The target is a YolD-like family protein from Priestia.

Target sequence: MEQINFILIEALHTNKQVYLTYYKKGQCITEKGFIQFVDFLGNLFVFIDEVFELKNKMRLSELIDVHFT

Starting binder: DPESIIEELEEMLKSGEIPSLEELLRILERLVKEKSVKAKMRKILRQAVNILRRVLESEPDEDEAEQIMRKILGKIVEVAEEEASQ

Predicted complex (target, then binder):
Amino acid sequence: MEQINFILIEALHTNKQVYLTYYKKGQCITEKGFIQFVDFLGNLFVFIDEVFELKNKMRLSELIDVHFT
Amino acid sequence: DPESIIEELEEMLKSGEIPSLEELLRILERLVKEKSVKAKMRKILRQAVNILRRVLESEPDEDEAEQIMRKILGKIVEVAEEEASQ
Repeated sequence: MEQINFILIEALHTNKQVYLTYYKKGQCITEKGFIQFVDFLGNLFVFIDEVFELKNKMRLSELIDVHFT
Repeated sequence: DPESIIEELEEMLKSGEIPSLEELLRILERLVKEKSVKAKMRKILRQAVNILRRVLESEPDEDEAEQIMRKILGKIVEVAEEEASQ
């Protein structure tokens, strides 16, 4: 949990690409992209996917893991 | 037949007659399961399906939904054209 938060903040400030893994309907889904916004109090972050360059609003509570590429 | 489905998607993009988010999701869910779909296209389709499911939950306005669908359709058509040229 704390390590994920540090990586999110670093990714936000460096604009470096990450792999995100999140849980949805019994599946772990991994996607590549960039972190645009993080709100820890609001349980929210915004992820820009690499393929379509779309903004994805996601809940921090759904996030399982994040790594730099 | 994935090729006929992709041609239909291309016509949607060119004509501007974009289906609903739910209809596009159903089309892509069928397409991603086709055996003849190549690995790159299948990966893109799976990501498009994940995005559309998230977008449906957010209840976007009509203009936002159209922009999302156009970006997804545009990428699918682009990859299909690249694969056809190989």

Every structure and every effect on binding below is a computed prediction, not a measurement.

## Design 1: position 60

The variant with valine in place of the binder's loop residue Pro60 is predicted to bind better. Neither side chain holds a contact with the target, so the effect is presumably indirect.

Elsewhere, binder Lys43 gains a salt bridge to target Glu50, and binder Gln47 moves its hydrogen bond from target Asp49 to Glu31. Binder Asn50 and Ile72 lose touch with target Ile29 and Leu54, respectively. This becomes the baseline.

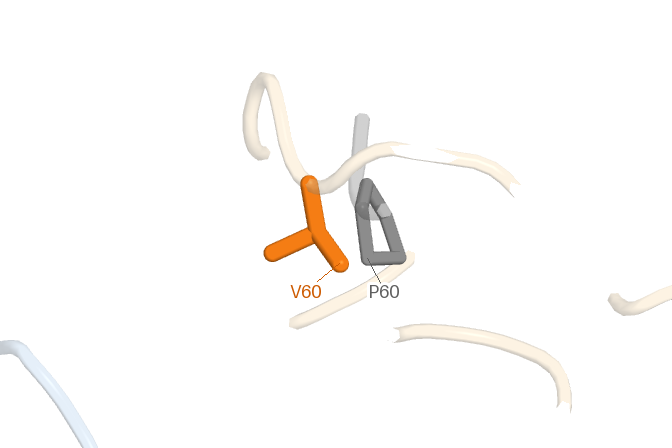
Valine in place of Pro60, with the old side chain gray and the new one orange; target residues, blue in the close-ups, are too distant to appear here. These views use one predicted model apiece and draw its polar contacts as dashes; the text follows the consensus of the predictions, so the two can differ.

## Design 2: position 54

With glutamine in place of Arg54 in helix 3, the binder is expected to bind far less readily, and no reliable complex emerges. Arginine hydrogen-bonds to target Tyr22 and Asn56, forms a salt bridge with Glu31 and lies against Met58. Glutamine is shorter and neutral, so it probably cannot span that network.

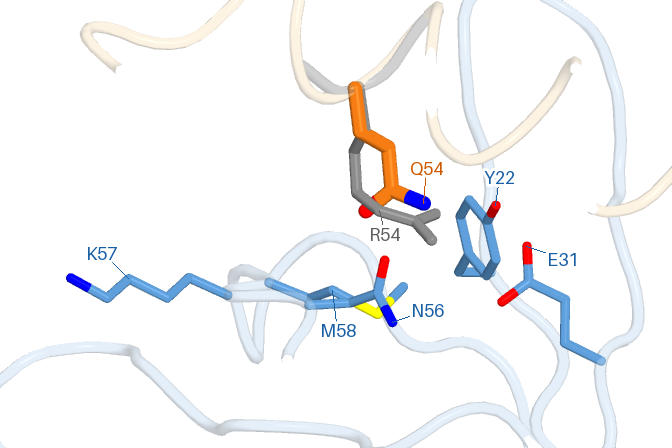
Glutamine in place of Arg54, overlaid on the baseline pose, with target Tyr22, Glu31, Asn56 and Met58.

## Design 3: position 47

Phenylalanine in place of Gln47 in helix 3 leaves predicted affinity far below the baseline. The glutamine hydrogen-bonds to target Glu31 and rests against Val51 and Phe52. A ring might seem suited to those last two, but the variant has no trustworthy pose, and the contacts don't explain why.

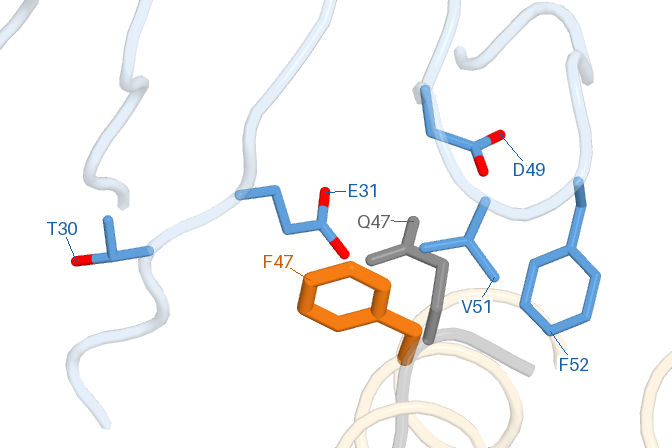
Phenylalanine in place of Gln47, near target Glu31, Asp49, Val51 and Phe52.

## Design 4: positions 43 and 44

Alanine in place of Lys43 plus threonine in place of Ile44, both in helix 3, gives weaker computed binding. Alanine drops the salt bridge to target Glu50, while the smaller, more polar threonine keeps target Phe52 but loses Val51. Either loss could be responsible.

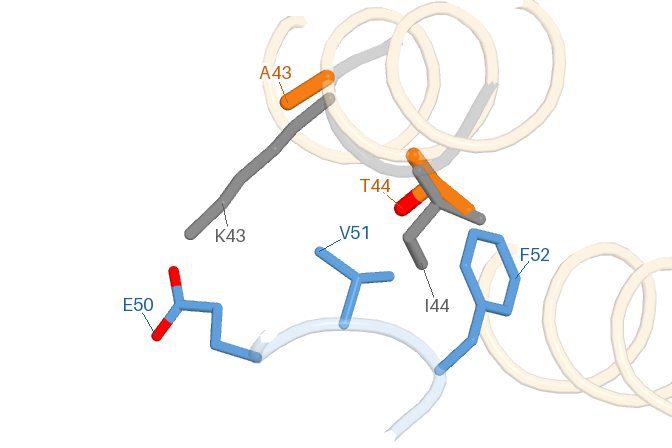
Alanine in place of Lys43 and threonine in place of Ile44, with target Glu50, Val51 and Phe52.

## Design 5: position 48

With leucine in place of Ala48 in helix 3, modelled binding comes out much weaker than the baseline, and the binder's placement is uncertain. Alanine's methyl group already touches target Phe52, so there is probably no room for more.

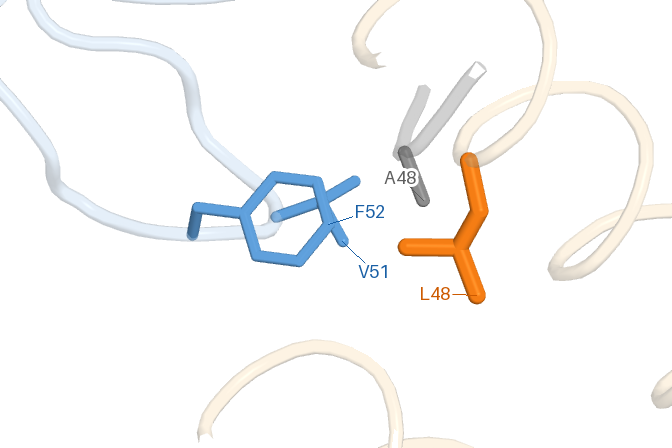
Leucine in place of Ala48, beside target Val51 and Phe52.

## Design 6: position 72

Modelling suggests that tryptophan in place of Ile72 in helix 4 costs a great deal of affinity. Isoleucine sits against target Phe52, whereas the variant finds no dependable fit. The bulky indole may crowd that ring or the binder's own helices.

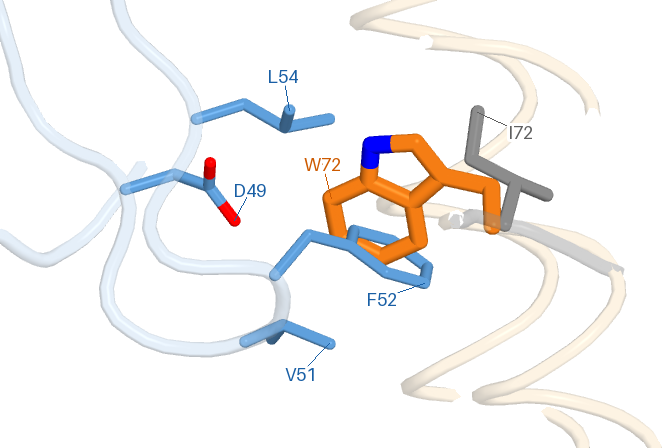
Tryptophan in place of Ile72, overlaid on the baseline pose, with target Val51, Phe52 and Leu54.

## Design 7: positions 44 and 68

The variant with glutamine in place of Ile44 and threonine in place of Ile68 is predicted to bind far worse, with no credible pose. Ile44 covers target Val51 and Phe52, and Ile68 in helix 4 meets target Leu54. Polar groups likely suit this greasy surface poorly, though the two edits can't be judged separately.

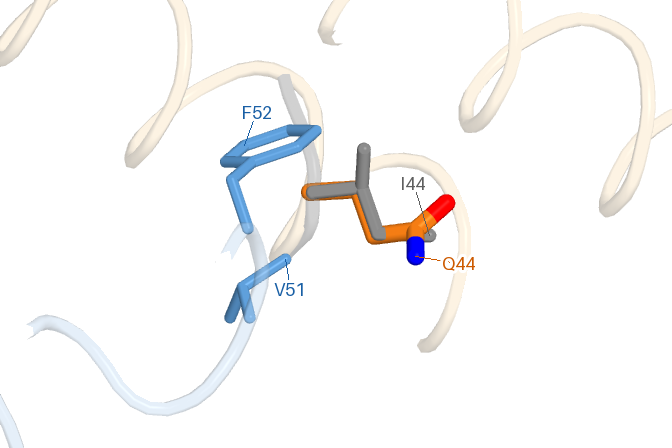
Glutamine in place of Ile44, next to target Val51 and Phe52.

## Design 8: position 47

Given leucine in place of Gln47, the binder is expected to bind more readily. Leucine gives up the hydrogen bond to target Glu31 but still touches Glu31, Val51 and Phe52, and adds Asp49. Its nonpolar side chain plausibly fits the hydrophobic pair better.

Binder Asn50 and Ile72 regain target Ile29 and Leu54, and binder Lys75 picks up target Val51, while the Lys43 salt bridge disappears. The new baseline carries Leu47 and Val60.

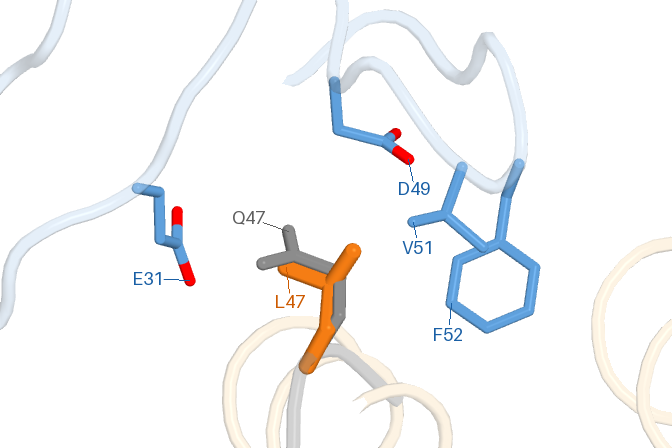
Leucine in place of Gln47, among target Glu31, Asp49, Val51 and Phe52.

## Design 9: position 54

Valine in place of Arg54 sharply lowers predicted affinity and leaves the docking unresolved. Valine is short and has no polar group to offer target Tyr22, Asn56 or Glu31, which likely accounts for the drop.

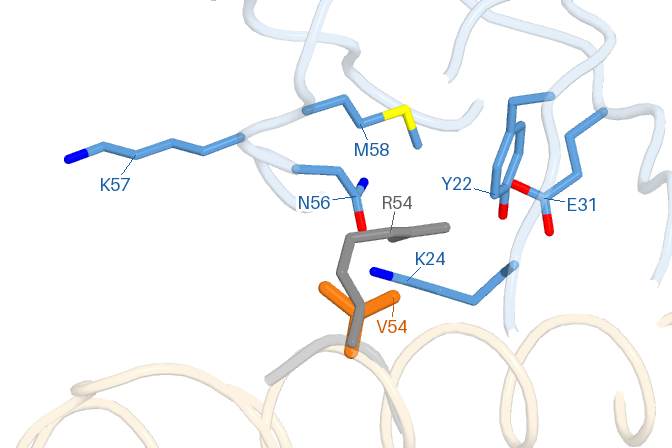
Valine in place of Arg54, with target Tyr22, Glu31, Asn56 and Met58.

## Design 10: position 48

For phenylalanine in place of Ala48, the computed result is much weaker binding. Alanine's close contact with target Phe52 gives way to no convincing arrangement. Together with leucine, this suggests that the site needs a small residue.

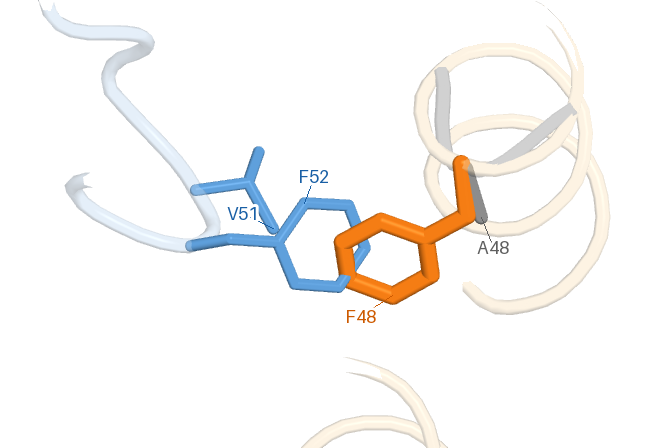
Phenylalanine in place of Ala48, overlaid on the baseline pose, with target Val51 and Phe52.

## Design 11: position 54

With methionine in place of Arg54, predicted binding comes out far weaker than the baseline. Methionine still lies against target Asn56 and Met58, but the hydrogen bonds to Tyr22 and Asn56 and the salt bridge to Glu31 are gone. A long side chain without arginine's polar tip is apparently not enough.

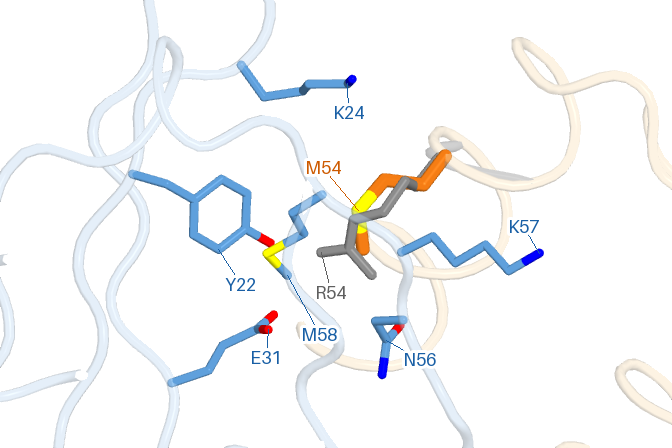
Methionine in place of Arg54, with target Tyr22, Glu31, Asn56 and Met58.

## Design 12: positions 44 and 57

Modelling points to a large loss of affinity with tryptophan in place of Ile44 and phenylalanine in place of Glu57, both in helix 3. No pose can be trusted. Tryptophan may overfill the spot by target Val51 and Phe52, and phenylalanine cannot replace glutamate's salt bridge to target Lys24. Either or both could matter.

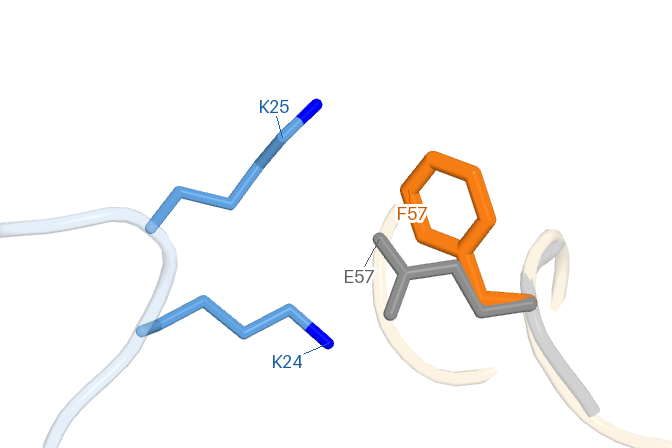
Phenylalanine in place of Glu57, overlaid on the baseline pose, with target Lys24 and Lys25.

## Design 13: position 75

The variant with isoleucine in place of Lys75 in helix 4 is predicted to bind about as well. Lysine touches target Val51 and Phe52; isoleucine keeps only Phe52, which binder Lys71 now also reaches. The position seems to contribute through its carbon chain rather than its charge. The baseline keeps Lys75.

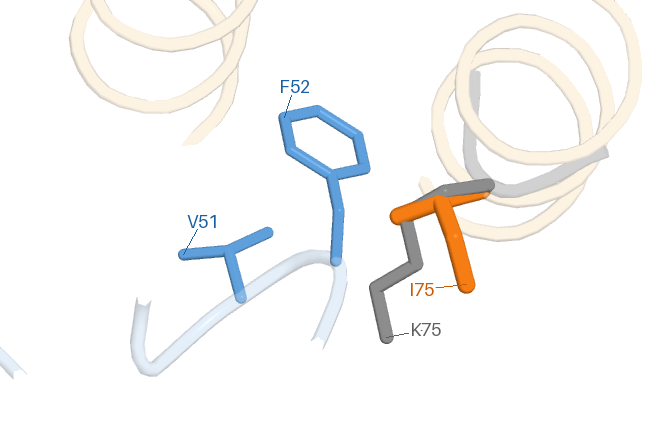
Isoleucine in place of Lys75, near target Val51 and Phe52.

## Design 14: position 47

With asparagine in place of Leu47, the binder is expected to bind much less readily. Leucine nestles against target Glu31, Asp49, Val51 and Phe52, while asparagine only grazes Glu31, Val51 and Phe52. Binder Arg54 also slips off target Met58. A short, polar side chain probably leaves this patch poorly covered.

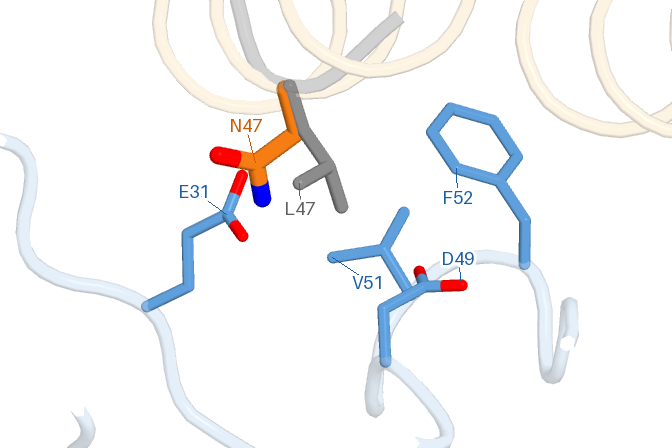
Asparagine in place of Leu47, with target Glu31, Asp49, Val51 and Phe52.

## Design 15: position 54

Lysine in place of Arg54 drops predicted affinity far below the baseline, with no well-defined binding mode. Positive charge is preserved, so the likely need is arginine's broad guanidinium group, which can hydrogen-bond to target Tyr22 and Asn56 at once.

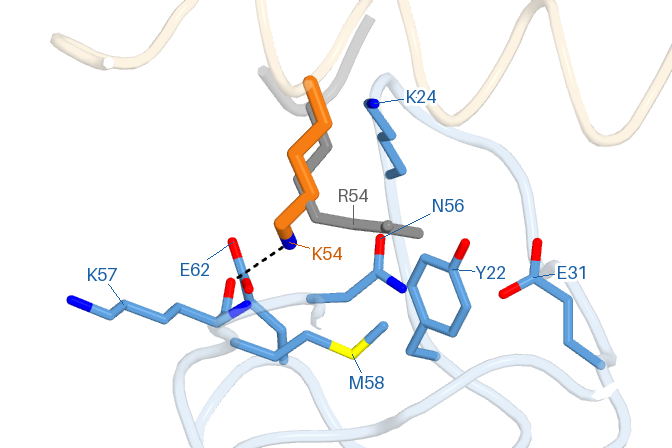
Lysine in place of Arg54, with target Tyr22, Glu31, Asn56 and Met58.

## Design 16: positions 47 and 71

Tyrosine in place of Leu47 plus arginine in place of Lys71 in helix 4 gives much tighter computed binding. Tyrosine keeps leucine's contacts, extends to target Glu50, and hydrogen-bonds to both Glu50 and the backbone of target Lys32. Those bonds may be what phenylalanine lacked, although it was tried in a different background.

Lys71 touched only target Leu54; arginine also leans on target Phe52 and hydrogen-bonds to its backbone. Both edits add interactions, so neither can take sole credit.

Binder Lys43 regains target Glu50, while Arg54 loses its salt bridge to target Glu31, Ile72 leaves target Leu54 and Lys75 leaves target Val51. Both edits join the baseline.

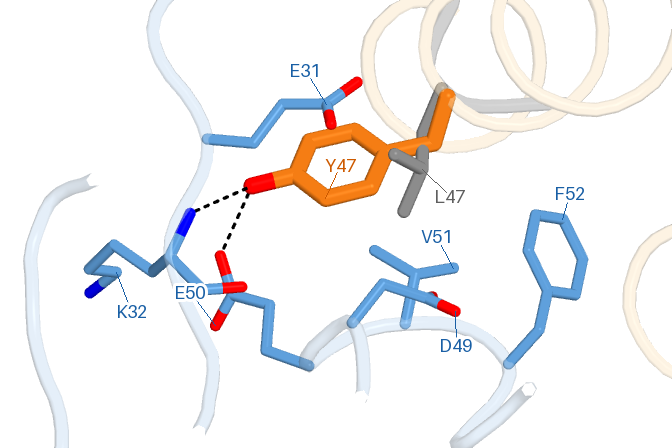
Tyrosine in place of Leu47, with target Glu31, Lys32, Asp49, Glu50, Val51 and Phe52.

## Design 17: position 57

With methionine in place of Glu57, modelled binding comes out much weaker than the baseline. Glutamate now forms salt bridges with target Lys24 and Lys25, whereas methionine just brushes Lys24. This lone edit suggests that the negative charge matters.

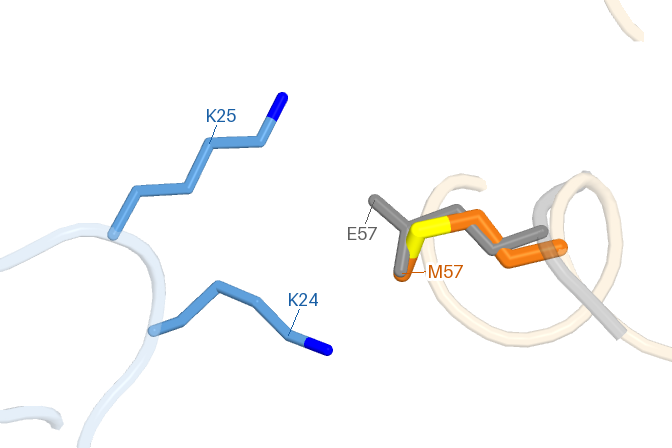
Methionine in place of Glu57, facing target Lys24 and Lys25.

## Design 18: positions 43 and 51

Modelling suggests a steep loss of affinity with glutamate in place of Lys43 and lysine in place of Ile51, both in helix 3. Glutamate loses the salt bridge to target Glu50 and may repel it. Ile51 touched target Phe52 and Leu54; lysine keeps Leu54 but trades Phe52 for a salt bridge to Glu31 and a hydrogen bond to Asn56.

Binder Tyr47 swaps its bonds to target Lys32 and Glu50 for one to Glu31, and binder Arg54 gains target Ile29 and Glu31. The new contacts apparently don't compensate, and the blame can't be assigned to one edit.

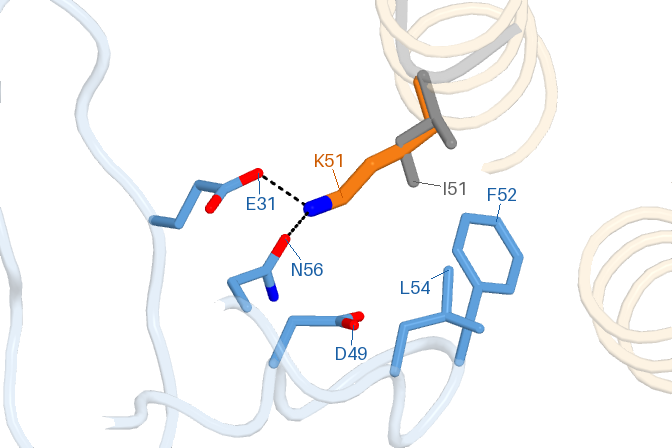
Lysine in place of Ile51, with the old binder overlaid on the new pose, near target Glu31, Phe52, Leu54 and Asn56.

## What the target wants

The best binder is design 16, carrying Tyr47, Val60 and Arg71. It is predicted to bind far better than the starting binder, with a confidently modelled interface.

Final binder: DPESIIEELEEMLKSGEIPSLEELLRILERLVKEKSVKAKMRKILRYAVNILRRVLESEVDEDEAEQIMRRILGKIVEVAEEEASQ

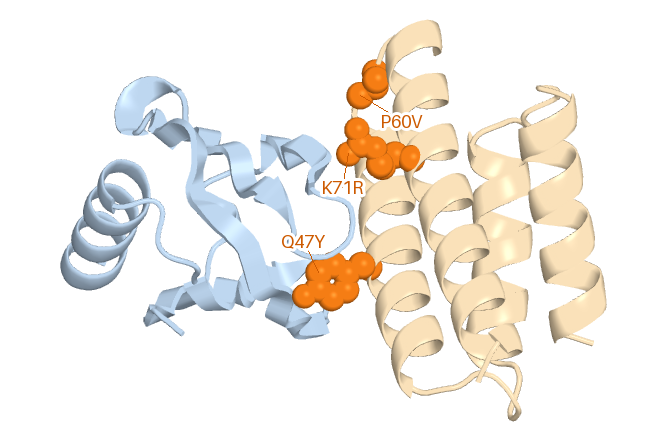
The final complex, with the target pale blue, the binder pale orange and the side chains that differ from the start as orange spheres.

The predictions favor a snug nonpolar cover for target Val51, Phe52 and Leu54, supplied by binder Ile44, Ala48, Ile51, Ile68 and Ile72. Keep position 48 small and avoid tryptophan at 72. Polar replacements at 44, 51 and 68 fare poorly, though each was tried only alongside another edit. Position 75 accepts lysine or isoleucine.

At binder position 47, leucine improves on glutamine, while asparagine and phenylalanine do badly. The strongest prediction pairs Tyr47 with Arg71, both combining surface contact with hydrogen bonds to the target backbone.

Around that patch, the predictions favor binder Arg54 for its bonds to target Tyr22 and Asn56, with even lysine a poor substitute, and binder Glu57 opposite target Lys24 and Lys25. Binder Lys43 complements target Glu50, but the case for it is weaker, since that salt bridge comes and goes among the improved designs.